User: How does a small helical protein hold on to a patch that mixes greasy side chains, exposed loop backbone and a few charges? That is the problem posed by this site on adenosylcobinamide kinase from Coriobacteriia.

The target is: MILIVGGIASGKRTFAAELGYPARDMADAVIDDRPALRNAQELVRHAEVEDVFPQLMEKDLVIAEEVGSGVVPATHEDRAWRDRAGHLSIRLAEHADTVVRMVCGIPVVLKGDPWVR

The starting minibinder is: SKEILKDFKEWLKNIEELFKEALNGDPSVIEEIFEENFKLWKIVKNQPQEIRNEIAKIAEDFDDSIEGKSKEEKEKIEEKAIEEFKKIYDKLAQ

Predicted structure:
Amino acid sequence: MILIVGGIASGKRTFAAELGYPARDMADAVIDDRPALRNAQELVRHAEVEDVFPQLMEKDLVIAEEVGSGVVPATHEDRAWRDRAGHLSIRLAEHADTVVRMVCGIPVVLKGDPWVR
Amino acid sequence: SKEILKDFKEWLKNIEELFKEALNGDPSVIEEIFEENFKLWKIVKNQPQEIRNEIAKIAEDFDDSIEGKSKEEKEKIEEKAIEEFKKIYDKLAQ
């Protein structure tokens, strides 16, 4: 599984498309039969990390936004969501074969090789 | 190679223009900057790991520095990033 992380509009979807996962092959915050999924952080707004983690590891590619970039949470629930999103991303990064962080449109490989399938 | 240098120089010109537009507050320019930076990665993706690491460091330092800054501070941070990328261009030209 390839994990792509980064802030809002950092180029995560553009890079996923370059790797062979265009928008038509990518689910948006829903777990279905598509090989890629974006907005993984949204899956834990109301679910626990353990409830979605095994299914996400079955994906070819998962995109998660770095939660907390630029905006302080306004409510207690937003902080709990931020904590679960952070925990999800750490767990995915620990188990993914490849981890890429998008920084201002630049892919930074943190683990593995995104071109090795 | 000479083709990589041509493409890198064109990227530098384009990114300097986009940086100027971003200082004028157009939020759509941020996405254009990121798309342009992805073209840089495509230009250099087959270069030695050292070169790719230097590019990543410049991008990370820029990203860490830019948020919450005044227009004047942003301009200096942008100029510094351009200077660092020009050093990489010079290294590739040797």

Model: It has to cover the nonpolar surface while leaving polar groups access to a partner or to water. All structures and binding changes here come from computation, not measurement.

On the binder's second helix, Phe34 lies against target Ala9, Ser10 and Cys104, and Asn37 hydrogen-bonds to the backbone of that cysteine. Binder Phe38 and Trp41 cover the area around target Phe15 and Pro107. The third helix meets target Val103, Cys104, Ile106 and Val108.

User: Each step is compared with the parent, the best design so far. Is binding enhanced by the binder swap Phe34→Ala?

Model: Yes, predicted binding is enhanced. Alanine keeps contact with target Ser10 and Cys104 but gives up Ala9, which binder Glu31 now touches. Binder Glu60 also gains target Val108, while Phe62 loses Cys104. Removing the ring may let the helix settle more comfortably against these loops. This becomes the parent.

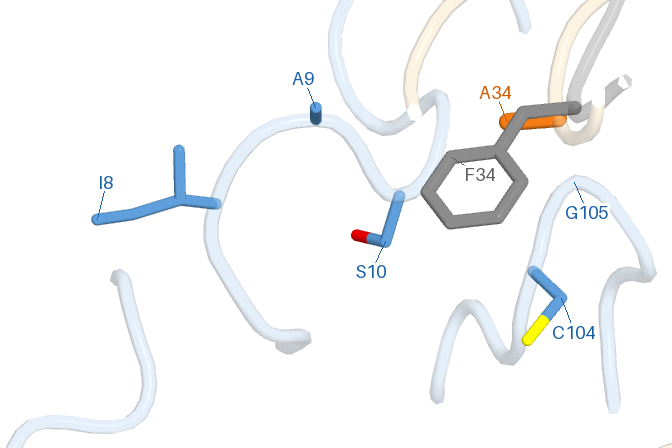
Phe34→Ala, with the old side chain gray, the new one orange, and target residues including Ala9, Ser10 and Cys104 blue. The close-ups each come from a single predicted structure, whose polar contacts are dashed; the discussion ignores those that don't recur across predictions.

User: Does Phe38→His make a stronger binder than the parent, or a weaker one?

Model: A weaker one, by prediction. Phenylalanine rests against target Thr14, Phe15 and Glu18. Histidine keeps Thr14 and hydrogen-bonds to Glu18 and the Gly105 backbone, but loses Phe15. The new bonds apparently fail to repay the lost nonpolar contact and the cost of taking a polar ring out of water. The parent stays.

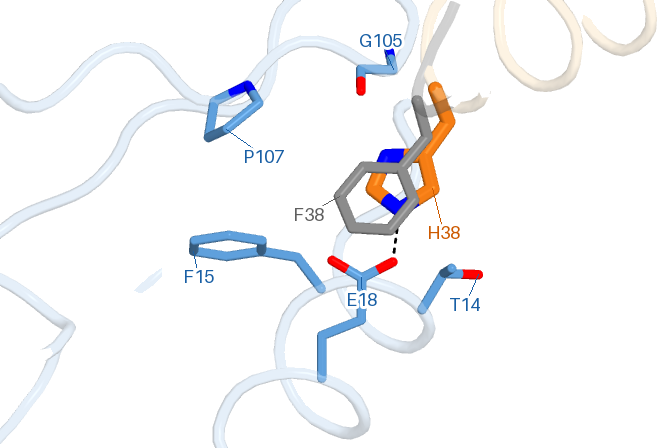
Phe38→His beside target Thr14, Phe15, Glu18 and Gly105.

User: Would the binder lose grip with Phe38→Asn?

Model: Yes, its modelled grip loosens greatly, and the swap is dropped. No reliable bound arrangement emerges, so the new contacts are unknown. A short, polar amide is probably a poor substitute for a ring spanning target Thr14, Phe15 and Glu18.

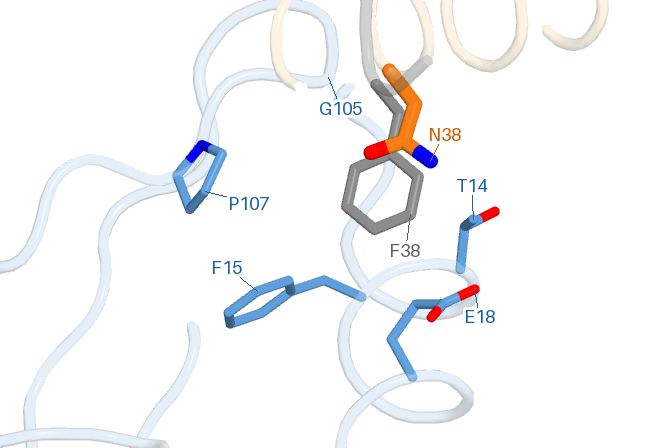
Phe38→Asn near target Thr14, Phe15 and Glu18.

User: Up, down or flat: how does Glu31→Leu + Phe38→Glu + Glu67→Gln affect binding?

Model: Sharply down in the prediction, so none is kept. In the parent, Glu31 touches target Ala9, Phe38 covers the target helix, and loop residue Glu67 grazes target Gly70. The variant cannot be placed with confidence. A carboxylate near target Glu18 is a plausible liability, but the three swaps cannot be judged separately.

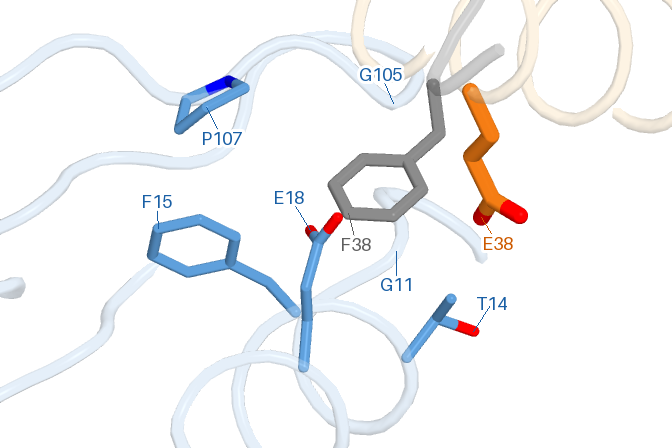
Phe38→Glu with target Thr14, Phe15, Glu18 and Pro107.

User: Does Asn37→His impair binding?

Model: Yes, predicted binding is severely impaired. Asparagine bonds to the backbone of target Cys104 and leans on Ile106, whereas the histidine variant has no dependable placement. A backbone partner offers little freedom to adjust, so the larger ring may miss the required geometry. Asn37 stays.

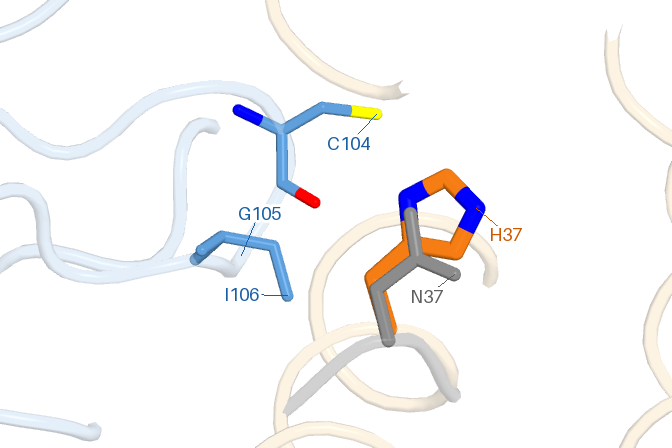
Asn37→His beside target Cys104, Gly105 and Ile106.

User: How would a binder carrying Glu31→Asp + Glu60→His + Phe62→Tyr fare against the parent?

Model: Far worse, the predictions suggest, so the parent stands. Its Glu31 meets target Ala9 and its Glu60 meets Val108, while Phe62 has no lasting target contact. The variant's position is uncertain. Shortening one acid, replacing another or adding a hydroxyl could each contribute.

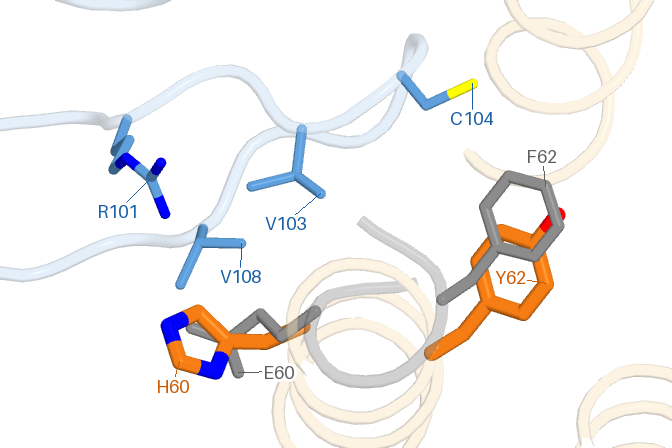
Glu60→His + Phe62→Tyr with target Arg101, Val103, Cys104 and Val108.

User: Is binding enhanced by Glu60→Tyr alone?

Model: No, computed binding is greatly diminished, and Glu60 stays. This third-helix glutamate lies against target Val108, and with tyrosine no convincing complex forms. The ring may be too bulky there, or the negative charge may matter near target Arg101.

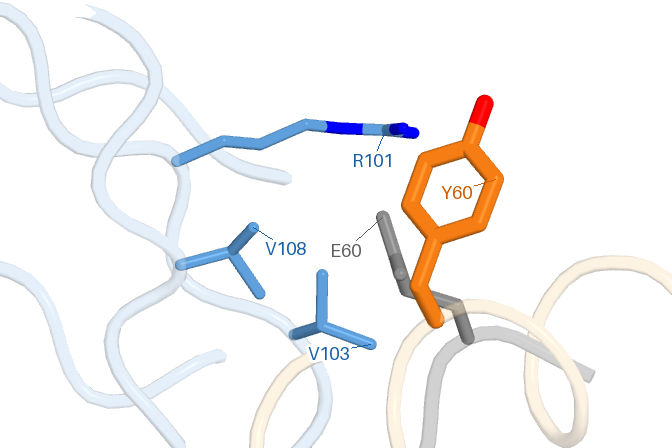
Glu60→Tyr near target Arg101, Val103 and Val108.

User: Is the Ala34→Glu variant stronger or weaker than the parent?

Model: Much weaker, as modelled, so it is set aside. Alanine fits against target Ser10 and Cys104, while glutamate leaves the binding arrangement unresolved. It probably brings both excess length and a poorly hydrated charge into a close approach between helix and loops.

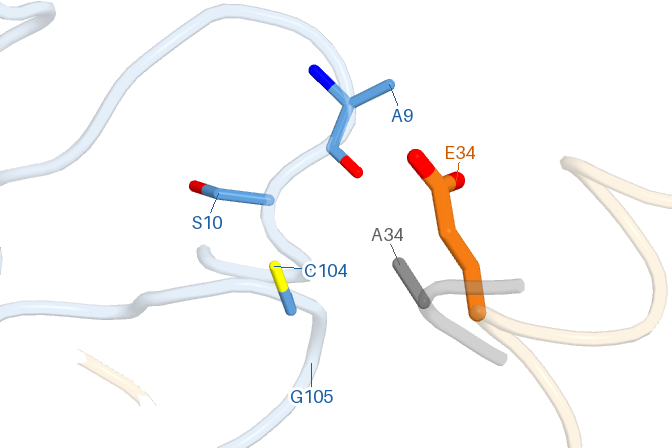
Ala34→Glu beside target Ala9, Ser10, Cys104 and Gly105.

User: Would Ile33→Asp loosen the binder's grip?

Model: Yes, its grip is expected to loosen drastically. Ile33, on the second helix, only brushes target Cys104, and the variant has no trustworthy placement, so contacts explain little. Aspartate favors helices less than isoleucine does and might disturb the binder's own packing. Ile33 is retained.

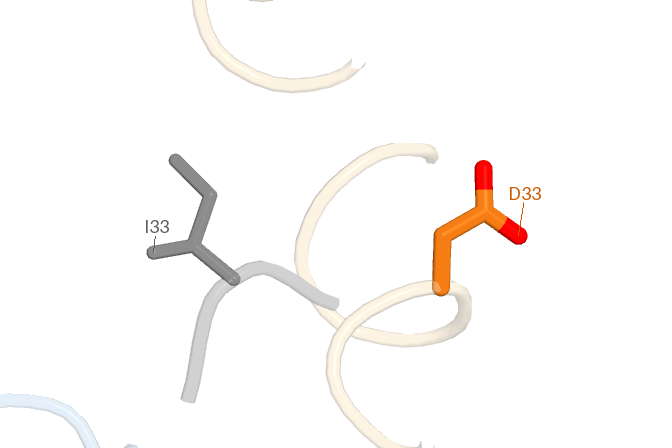
Ile33→Asp, with the variant laid onto the parent's pose and no target residue close enough to draw.

User: Does Ala34→Val send binding up or down, or leave it flat?

Model: Down, in the prediction. Valine keeps target Cys104 but loses Ser10. Binder Glu31 loses target Ala9, binder Phe38 trades Glu18 for Gly11 and Met102, and binder Asn37 gains Gly105. The branched side chain seems to nudge the helix into a less favorable seat, so alanine stays.

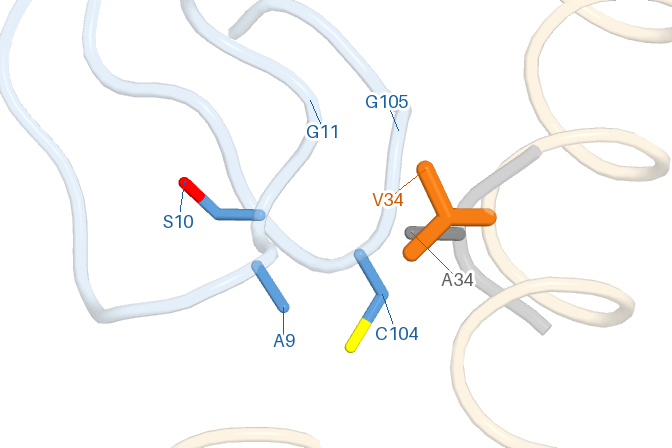
Ala34→Val with target Ala9, Ser10, Gly11 and Cys104.

User: Does Ile55→Val + Ile58→Val + Asp64→Asn impair binding?

Model: No, it improves predicted binding, and all three third-helix swaps enter the parent. Residue 55 goes from resting on target Ile106 to skimming it, while 58 and 64 have no persistent target contact before or after. Binder Glu60 gains target Val103. Trimming two side chains and removing a charge may adjust how the helix sits, but no single swap can take the credit.

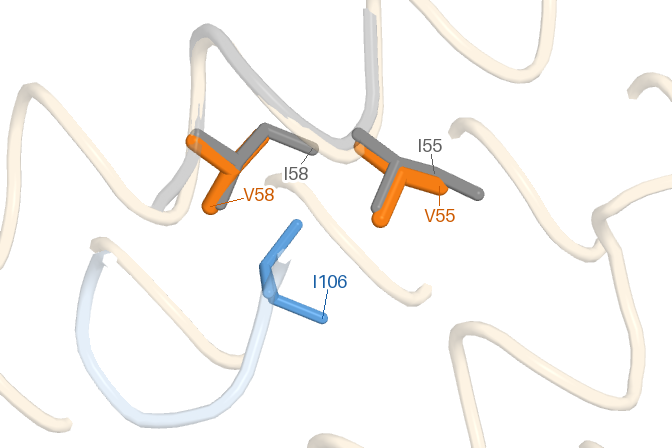
Ile55→Val + Ile58→Val with target Ile106.

User: How would Phe38→His fare on this new parent?

Model: Much worse, by prediction, so it is not kept. Phe38 here contacts target Thr14, Phe15, Glu18 and Pro107, and this time histidine yields no credible bound structure. Its loss in both backgrounds suggests that this patch prefers a nonpolar ring.

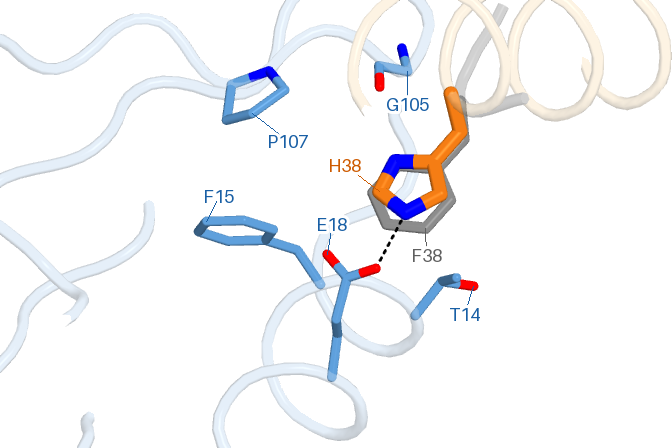
Phe38→His beside target Thr14, Phe15, Glu18 and Pro107.

User: Is binding enhanced by Lys42→Tyr?

Model: No, modelled binding falls steeply. Lys42, on the second helix, forms a salt bridge with target Glu18. The variant's contacts cannot be established, but neutral tyrosine cannot supply that charge pairing, which is a likely reason for the loss. Lysine stays.

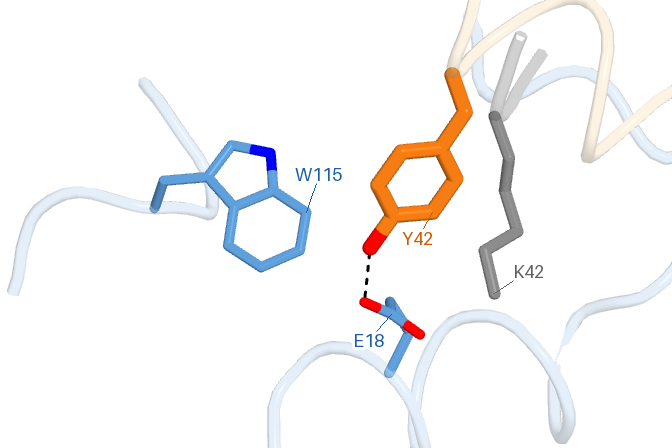
Lys42→Tyr near target Glu18 and Trp115.

User: Which describes Phe85→Tyr, a stronger binder or a weaker one?

Model: A stronger one, as computed, and it becomes the parent. Neither ring at this fourth-helix position makes steady contact with the target, so the interface does not explain the gain. The added hydroxyl might act through the binder's own fold.

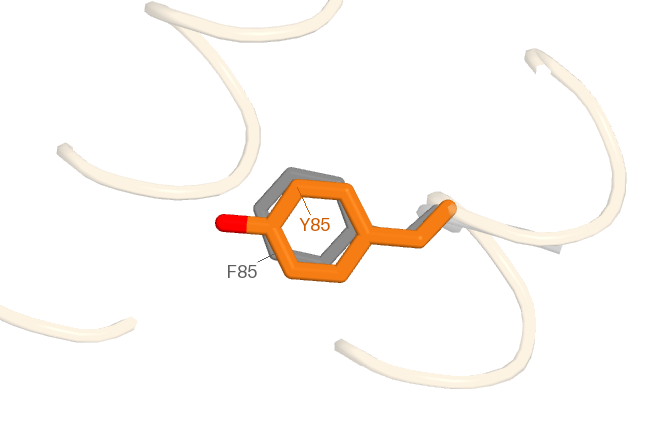
Phe85→Tyr, with no target residue near enough to show.

User: Would the binder lose grip with Ala34→Leu + Phe38→Leu + Glu60→Leu?

Model: Yes, its predicted grip is far looser, and the parent stands. Ala34 adjoins target Ser10 and Cys104, Phe38 covers the patch around target Phe15, and Glu60 now forms a salt bridge with target Arg101 while touching Val103. With three leucines, no clear docking emerges. Crowding, loss of the ring and loss of the charge are all possible causes.

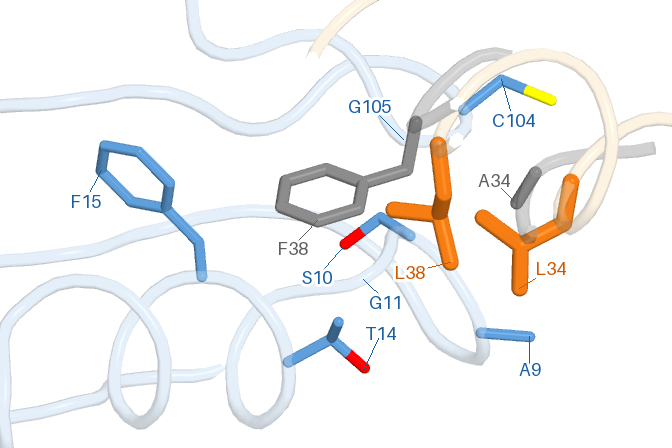
Ala34→Leu + Phe38→Leu with target Ser10, Thr14, Phe15 and Cys104.

User: Up, down or flat for Ala59→Leu?

Model: Far down, according to the prediction. Ala59, on the third helix, sits directly against target Ile106, and the leucine variant cannot be positioned reliably. A methyl group may already fill the space, so that leucine holds the surfaces apart. Alanine is kept.

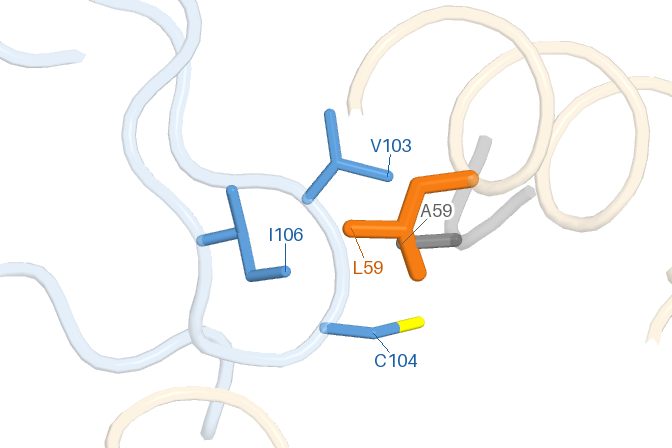
Ala59→Leu beside target Val103, Cys104 and Ile106.

User: Does Leu23→Val impair binding?

Model: No, computed binding improves, and the swap is carried forward. Neither side chain at this first-helix position steadily touches the target, and elsewhere binder Asp63 loses target Val103. These contacts do not account for the gain, though a shift in the bundle's packing is conceivable.

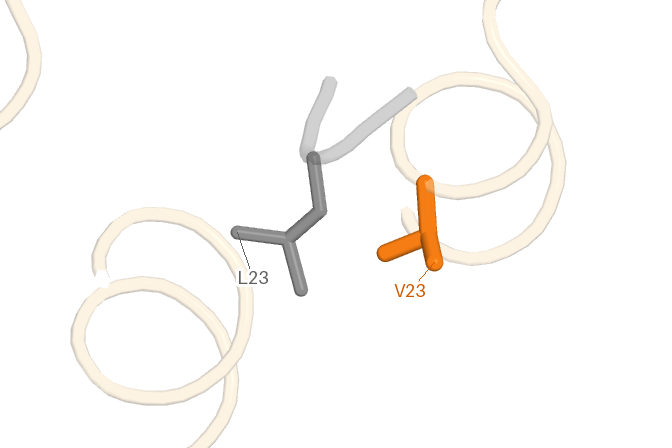
Leu23→Val, with no target residue close enough to appear.

User: Which design comes out best, and what does this target want from a binder?

Model: The best carries Leu23→Val + Phe34→Ala + Ile55→Val + Ile58→Val + Asp64→Asn + Phe85→Tyr. It is predicted to bind far better than the start, with a confidently modelled interface.

Its sequence is: SKEILKDFKEWLKNIEELFKEAVNGDPSVIEEIAEENFKLWKIVKNQPQEIRNEVAKVAEDFDNSIEGKSKEEKEKIEEKAIEEYKKIYDKLAQ

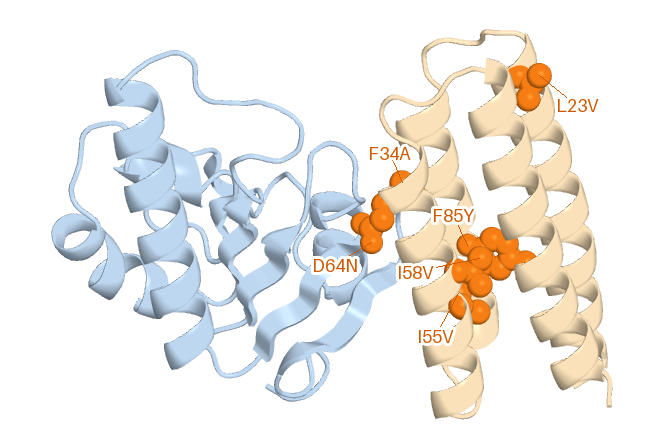
The final complex, with the target pale blue, the binder pale orange and the side chains that differ from the start as orange spheres.

The predictions favor two helices fitted closely around the target's stretch from Val103 to Pro107. On the binder's second helix, they favor small alanine at 34, asparagine at 37 to bond with the target's Cys104 backbone, and phenylalanine at 38 over target Phe15 and Pro107. Binder Trp41 shares that patch, though no swap tests it. On the third helix, Val55 and a compact Ala59 meet target Ile106 in the final model, while Phe62 and Asp63 meet Cys104.

They also favor complementary charges on either side, with binder Lys42 and Lys45 pairing with target Glu18 and binder Glu60 with target Arg101. They disfavor larger side chains at binder positions 34 and 59, polar replacements at 38, histidine at 37, aspartate at 33, and tyrosine in place of the charges at 42 and 60. Conservative swaps away from the interface, as at 23 and 85, can improve predicted binding even when the contacts offer no explanation.